Side-chain changes in a minibinder against ribosomal RNA large subunit methyltransferase H

This site on ribosomal RNA large subunit methyltransferase H from Mycoplasmopsis agalactiae poses a problem of mixed chemistry. Its helices and loops present aliphatic and aromatic side chains next to charged groups and exposed backbone. A binder has to fit that surface while compensating for the water it strips from polar atoms.

Target sequence: MTKIKIVAVGSLSPKFKSLDEEYAKQVGHFCSLSLSELKEFSEEKNIEVKKEKETKLILDALMPNSKVILLSLKGKQIDSIAFSKLIEMNTNQSFTFIIGGSDGVCEEHFESAQKLSFSQMTFPHQLFRIMLIEQIYRAFMILNNSKYHK

Starting minibinder, 94 residues: GPGETESEGSQRLIRKVVHIMILFKRNAKNPQVQAAFEKVKTVVEKASADPSITYKQTRAALLKAVDEQIAKAEEKGNTKAVEILKQAKALLNQ

Predicted structure:
């Protein structure tokens, strides 16, 4: 059984949280899904210090021996079909998906991670959380030959 | 729809916005689609930051933004962008 952990810096407002939970239930039919929601240090005015503090929390939350995927605008662009194949090729693997805070992560700490981008367009942070879990759900629906993906 | 709570309406609208932005990212090389993405992003960010903005107000602002971008794409003869933006409009009207 595939194990997926989402490590996300920041929280969701109630309307985004409710939708995230609905997708999480749907994804949970296909894999073991967990979420670590980490503190965003919004009070920290020095951007690099904020990123370092948040990156430390992320590193401590990684699932051991997992394939670490950093979602970053600098990552390789991937469409939904290619993403579904990434999930399929790693059956019985553990994945940790990382969503940094509003200022990103200290990427030098993730040189060994696979860096992916779903778009060169910058999504609003809370909407990006929903997009990620929807893309994970879509990946499983593609692998199950569902009409959901069109 | 009629009788929806603000929470239910917001959730339904957010699903549509996710699909619209994915549609736009598939066409990201088209400059008029990029412009539409940025307008949609601005509307969503404003609504997310201000609890007093209802989902109906957000939907109306999204429709207005998309209609303006359709008109601009038509003026420039960008028929592909017009097709994509009309799909986004159709999603918002469901």
């Amino acid at each position: 059984m595939t194990k997926i952990k989402i490590v996300a810096v920041g929280s969701l407002s109630p309307k985004f949280k409710s939708l995230d939970e609905e997708y999480a239930k749907q994804v949970g039919h296909f894999c073991s899904l967990s979420l670590s929601e980490l503190k965003e240090f919004s009070e920290e005015k020095n951007i690099e210090v904020k990123k370092e503090k948040e990156t430390k929390l992320i590193l401590d939350a990684l699932m051991p021996n997992s394939k670490v995927i950093l979602l970053s605008l600098k990552g390789k662009q991937i469409d939904s079909i290619a993403f579904s194949k990434l999930i399929e090729m790693n059956t019985n693997q553990s994945f940790t998906f990382i969503i940094g805070g509003s200022d990103g992560v200290c990427e030098e700490h993730f040189e060994s991670a696979q860096k992916l981008s779903f778009s060169q367009m910058t999504f609003p942070h809370q909407l990006f959380r929903i997009m990620l879990i929807e893309q994970i759900y879509r990946a499983f629906m593609i692998l199950n030959n569902s009409k959901y993906h069109k | 729809g009629p009788g929806e709570t603000e929470s239910e309406g917001s959730q339904r609208l957010i699903r549509k916005v996710v699909h619209i932005m994915i549609l736009f990212k598939r066409n990201a090389k088209n400059p008029q689609v990029q412009a539409a993405f940025e307008k949609v992003k601005t509307v969503v960010e404003k609504a997310s930051a201000d609890p007093s903005i209802t989902y109906k107000q957000t939907r109306a602002a999204l429709l207005k933004a998309v209609d303006e971008q359709i008109a601009k794409a038509e003026e420039k003869g960008n028929t592909k962008a017009v097709e994509i933006l009309k799909q986004a409009k159709a999603l918002l009207n469901q």

Nothing here rests on a binding measurement; every structure and outcome is predicted. Each trial changes the running best binder and is compared with it.

1. The predicted consequence of p.Arg26Lys for complex formation is no appreciable difference. Arg26, in binder helix 1, lies close to the like charge of target Arg138, whereas lysine makes no lasting contact with the target. The swap keeps the positive charge and adds no attraction, which may be why it matters so little. The starting design remains the running best.

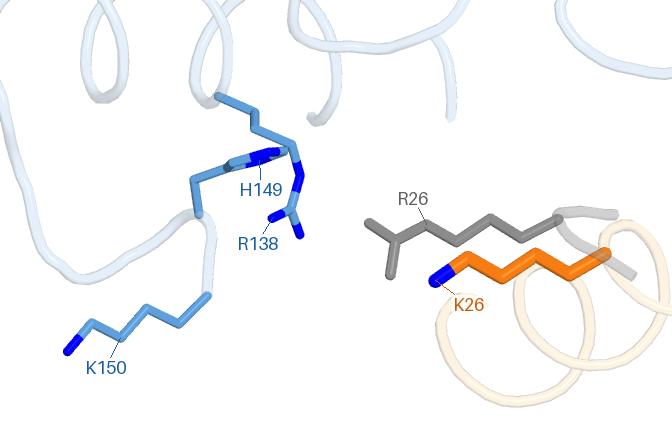
Close-up of p.Arg26Lys, with the old side chain in gray, the new one in orange, and target Arg138, His149 and Lys150 in blue. Here and below, any dashes link polar atoms that lie close in one sampled model; the text follows the consensus of the predictions, so the two can differ.

2. The p.Val18Ile variant is classified by prediction as affinity-enhancing. Val18, in binder helix 1, rests against target Leu127 and Ile130; isoleucine keeps both and also reaches target Met131. Its extra carbon plausibly fills spare room in this hydrophobic patch while preserving the branched shape. Elsewhere, binder Met21 and Val44 meet target Pro124, and the backbone of binder Ala47 hydrogen-bonds to target Lys15. Binder Val17 leaves target Leu127, and binder Arg26 is no longer near target Arg138. The change is carried forward.

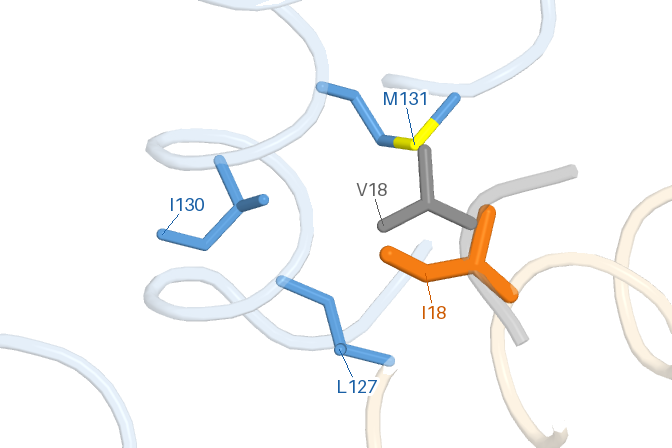
Close-up of p.Val18Ile with target Leu127, Ile130 and Met131.

3. In this binder, p.Met21Gly sharply reduces predicted binding. Met21 extends from binder helix 1 onto target Phe123 and Pro124, but the glycine variant cannot be placed reliably on the target. Removing the side chain probably leaves a hydrophobic gap, and glycine's flexibility may also weaken the helix. Met21 stays.

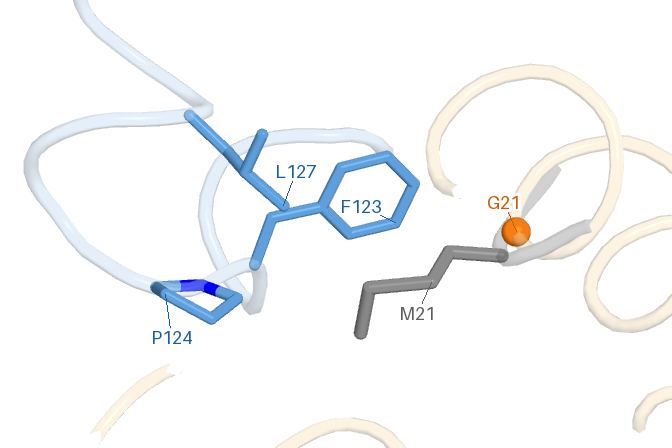
Close-up of p.Met21Gly, laid onto the earlier design's pose, with target Phe123, Pro124 and Leu127.

4. The pair p.Gln11Tyr + p.Phe37His is expected to lower affinity greatly. In the running best, Gln11 of helix 1 hydrogen-bonds to target Ser18 and leans on target Leu19, while Phe37 of helix 2 meets target Phe123. The variant yields no trustworthy complex to inspect. Tyrosine may be too bulky for the first position and histidine too polar for the second, but their effects cannot be separated here. Neither is kept.

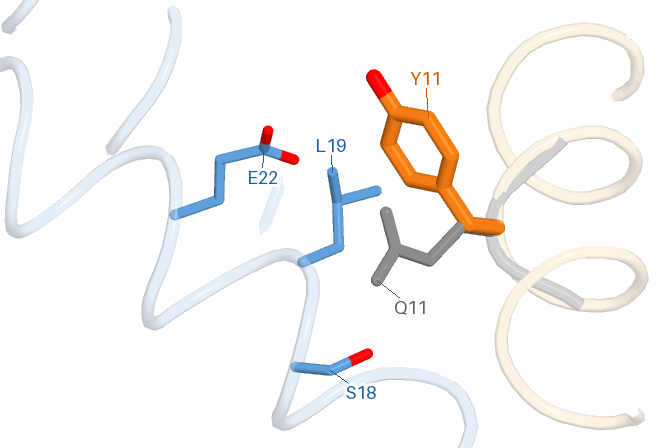
Close-up of p.Gln11Tyr, laid onto the earlier design's pose, with target Ser18, Leu19 and Glu22.

5. The p.Met21Gln + p.Ile22Thr variant's modelled grip on the target is much looser than before. Both original helix 1 residues touch target Phe123, and binder Met21 also covers target Pro124. With the replacements, the binding arrangement becomes uncertain. An amide and a hydroxyl are costly to bury against nonpolar rings, which could explain the loss, though neither change is tested alone. The running best stands.

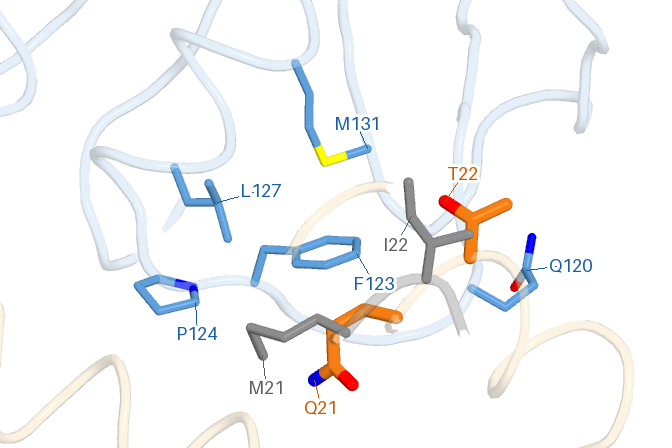
Close-up of p.Met21Gln + p.Ile22Thr with target Gln120, Phe123, Pro124, Leu127 and Met131.

6. Binding is computed for p.Ser7Leu, and the result is a loss relative to the running best. Ser7, early in binder helix 1, only grazes target Ser18, and leucine merely brushes target Lys15, apparently finding little surface to bury itself against. Three interactions disappear elsewhere: the salt bridge from binder Arg15 to target Glu22, the contact of binder Phe37 with target Phe123, and the hydrogen bond from binder Lys41 to the backbone of target Thr122. The change is dropped.

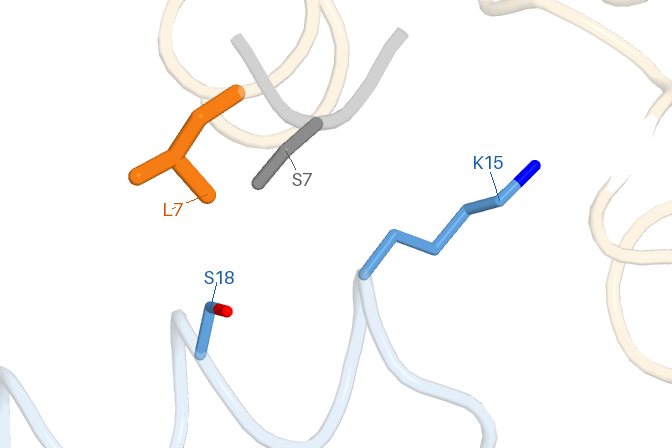
Close-up of p.Ser7Leu with target Lys15 and Ser18.

7. For p.Ser7Glu, the predicted consequence for complex formation is a large gain. Glutamate settles against target Ser18, which serine hardly reaches. Binder Val17 regains target Leu127, although the salt bridge between binder Arg15 and target Glu22 is lost. A negative charge near the start of a helix can stabilize it, and target Lys15 may offer some attraction, but the contacts alone do not explain so large an effect. Glu7 joins Ile18 in the running best.

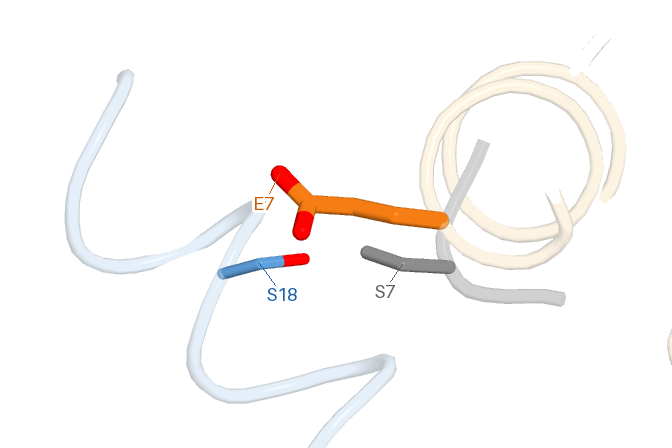
Close-up of p.Ser7Glu with target Ser18.

8. The p.Ile18Val + p.Phe37Gln variant is classified by prediction as strongly affinity-reducing. Beforehand, binder Ile18 covers target Leu127, Ile130 and Met131, and binder Phe37 covers target Met121 and Phe123. Afterwards, no dependable placement emerges. Shortening one side chain and making the other polar probably weakens hydrophobic packing from both helices, in unknown shares. Both changes are discarded.

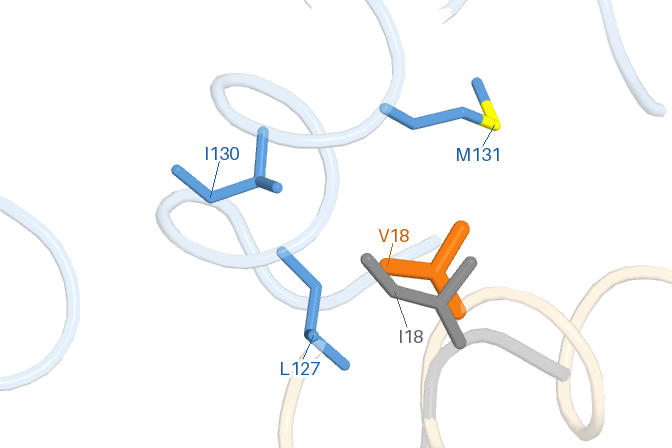
Close-up of p.Ile18Val with target Leu127, Ile130 and Met131.

9. In this binder, p.Ala47Gly + p.Ile53Ser reduces predicted binding. Ala47 in helix 2 and Ile53 in a binder loop both hydrogen-bond to target Lys15 through their backbones. Ser53 preserves its bond, but Gly47 makes only glancing contact, and binder Val44 shifts from target Pro124 to Leu127. The smaller side chains may give less support to the backbone facing the lysine. The pair is not retained.

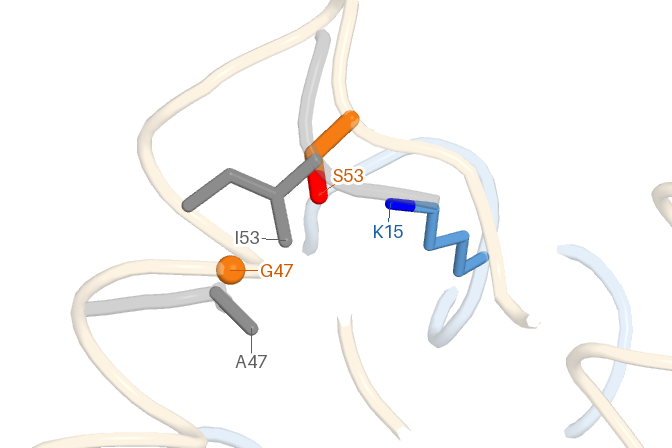
Close-up of p.Ala47Gly + p.Ile53Ser with target Lys15.

10. On its own, p.Ile18Val is expected to lower affinity substantially. Valine still touches target Leu127, Ile130 and Met131, but binder Met21 and Val44 both lose target Pro124. New contacts from binder Lys25 to target Phe118 and from binder Gln34 to target Met121 do not compensate. Together with trial 2, this suggests that isoleucine's extra bulk helps seat the surrounding interface. Ile18 stays.

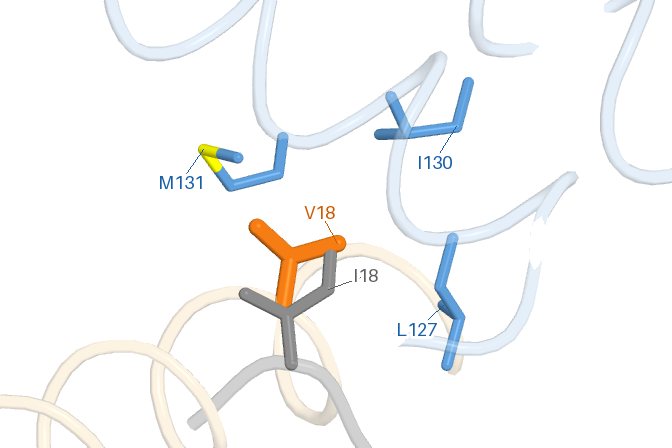
Close-up of p.Ile18Val beside target Leu127, Ile130 and Met131.

11. The p.Phe37Tyr + p.Ala60Glu variant's predicted grip is looser than before. At binder position 37, tyrosine trades packing against target Met121 and Phe123 for a hydrogen bond to the backbone of target Thr122, while binder Val44 picks up target Leu127. Position 60, in binder helix 3, has no persistent target contact in either form. Lost ring packing is the likelier cause, although an effect of Glu60 on the fold cannot be excluded. The running best is unchanged.

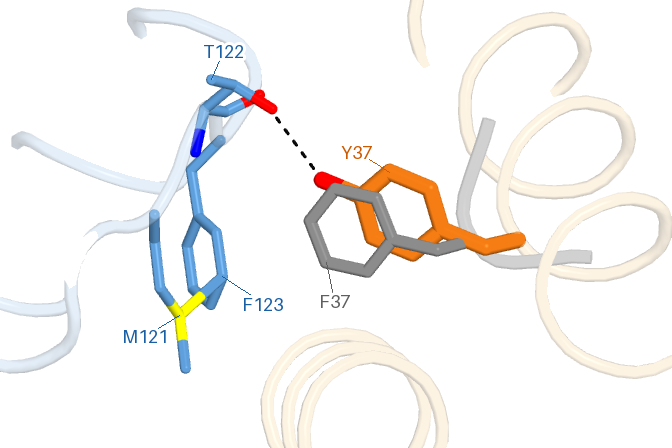
Close-up of p.Phe37Tyr with target Met121, Thr122 and Phe123.

12. Binding is modelled for p.Gln11Asp + p.Phe37Ser, and the result is a large loss relative to the running best. Binder Asp11 keeps glutamine's contacts with target Ser18 and Leu19 but brings a negative charge near target Glu22. Binder Ser37 loses target Phe123 and scarcely reaches target Met121. Packing also thins at binder Ile14, Ile18 and Met21. Repulsion and lost nonpolar contact may together outweigh a new hydrogen bond from binder Glu7 to target Ser18 and the restored salt bridge from binder Arg15 to target Glu22. Neither change is kept.

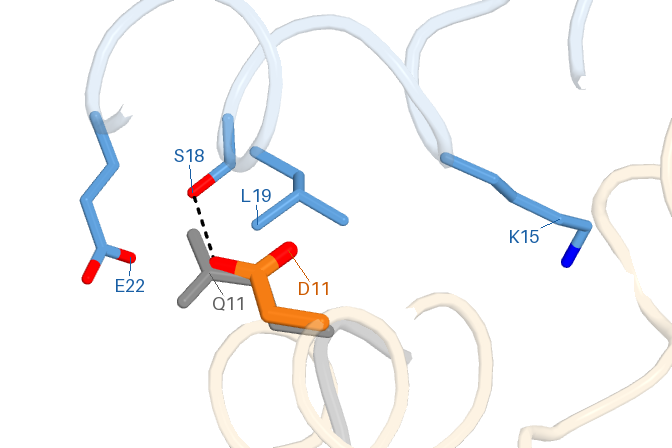
Close-up of p.Gln11Asp with target Lys15, Ser18, Leu19 and Glu22.

13. The computed consequence of p.Ser48Phe for complex formation is a large loss. Ser48, in binder helix 2, lightly touches target Ser13, Phe16 and Gln126. Phenylalanine presses against target Lys15 and Phe16, while binder Val17 loses target Leu127 and binder Val44 loses target Pro124. The ring may act as a wedge, making local contact at the expense of the wider fit. Ser48 stays.

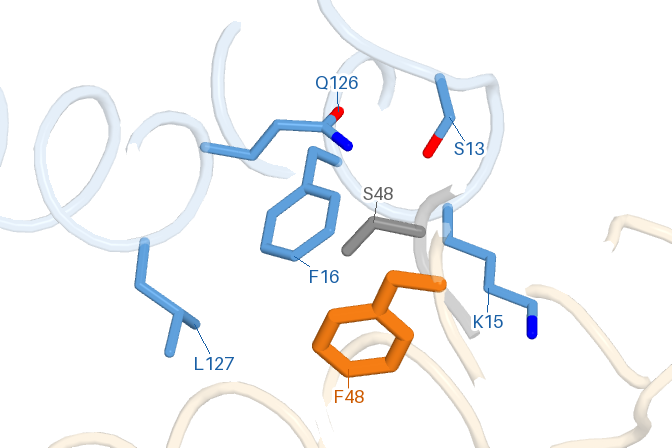
Close-up of p.Ser48Phe with target Ser13, Lys15, Phe16, Gln126 and Leu127.

14. The p.Glu7Thr + p.Arg26Asp variant is classified by prediction as affinity-enhancing. Binder Thr7 only skims target Ser18, where glutamate makes fuller contact, and neither residue at binder position 26 engages the target steadily. Binder Ile22 gains contact with target Met131. Aspartate might suit the positive charge of target Arg138 at a distance, but the direct contacts do not explain the gain, and neither change can be credited alone. Both are carried forward.

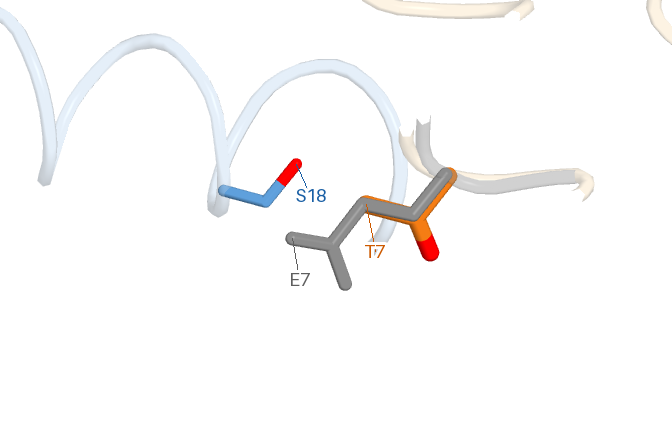
Close-up of p.Glu7Thr with target Ser18.

15. In this binder, p.Thr7Glu + p.Gln11Val greatly reduces predicted binding. Binder Glu7 lies against target Ser18 and hydrogen-bonds to it. Binder Val11 keeps contact with target Leu19 but cannot make glutamine's hydrogen bonds to target Ser18 and Glu22. Since glutamate is favorable in trial 7, the missing amide is the more plausible cause, though this pairing does not isolate it. Thr7 and Gln11 remain in the binder.

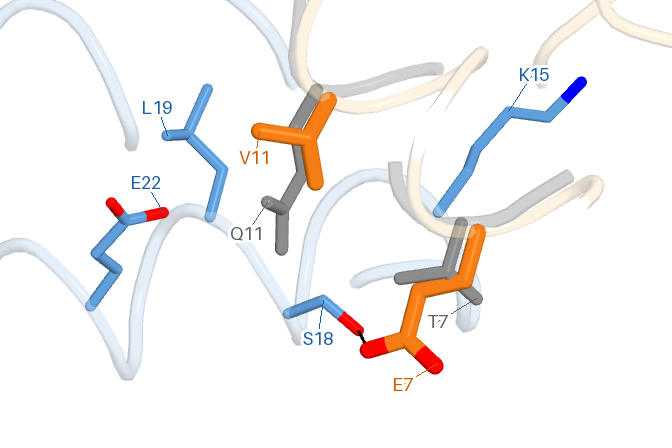
Close-up of p.Thr7Glu + p.Gln11Val with target Lys15, Ser18, Leu19 and Glu22.

16. The change p.Phe37His is expected to lower affinity greatly. Binder Phe37 lies across target Met121, Thr122 and Phe123; histidine still meets the methionine and phenylalanine, and hydrogen-bonds to the threonine's backbone. Binder Lys41 also gains a hydrogen bond to target Thr122. However, binder Gln11, Met21 and Ile22 lose their packing against target Leu19, Pro124 and Met131, respectively. The smaller, more polar ring seems to support the overall fit less well despite the added bonds. Phe37 stays.

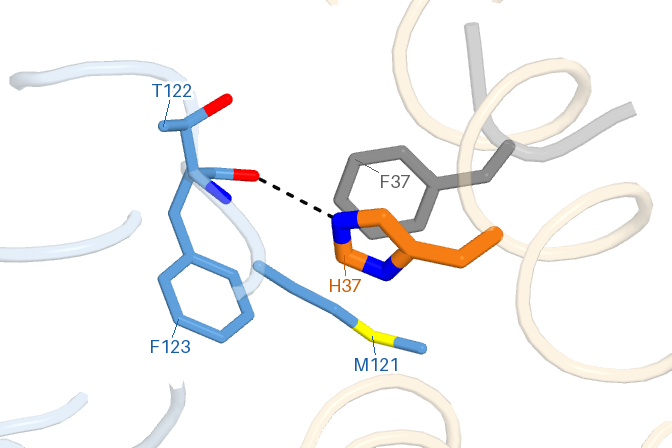
Close-up of p.Phe37His with target Met121, Thr122 and Phe123.

The overall best is the design from trial 14, which differs from the start by p.Ser7Thr + p.Val18Ile + p.Arg26Asp. It is predicted to bind far better than the starting design, and its interface is modelled with confidence.

Final sequence: GPGETETEGSQRLIRKVIHIMILFKDNAKNPQVQAAFEKVKTVVEKASADPSITYKQTRAALLKAVDEQIAKAEEKGNTKAVEILKQAKALLNQ

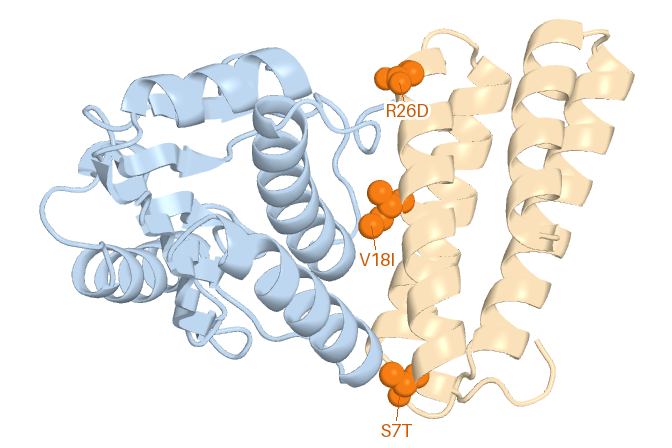
The whole final complex, with the target in pale blue, the binder in pale orange, and side chains that differ from the start as orange spheres.

The predictions favor a closely fitted hydrophobic center. At binder position 18, isoleucine is preferred to valine against target Leu127, Ile130 and Met131. Binder position 21 suits a long nonpolar side chain, here methionine, over target Phe123, Pro124 and Leu127. Binder position 37 suits phenylalanine against target Met121 to Phe123. Binder Ile14, Val17, Ile22 and Val44 extend this surface, although none is tested alone.

Around that center, the predictions favor matched polar groups. Binder Gln11 hydrogen-bonds to target Ser18 and Glu22, binder Lys41 to the backbone of target Thr122, and the binder's own backbone to target Lys15. The salt bridge from binder Arg15 to target Glu22 is present in the final design but does not track the outcomes. Binder position 7 does well with glutamate, or with threonine when paired with Asp26. The predictions argue against leucine at binder position 7, a bulky ring at 48, glycine at 21, and polar replacements in the hydrophobic center, even those that add a hydrogen bond.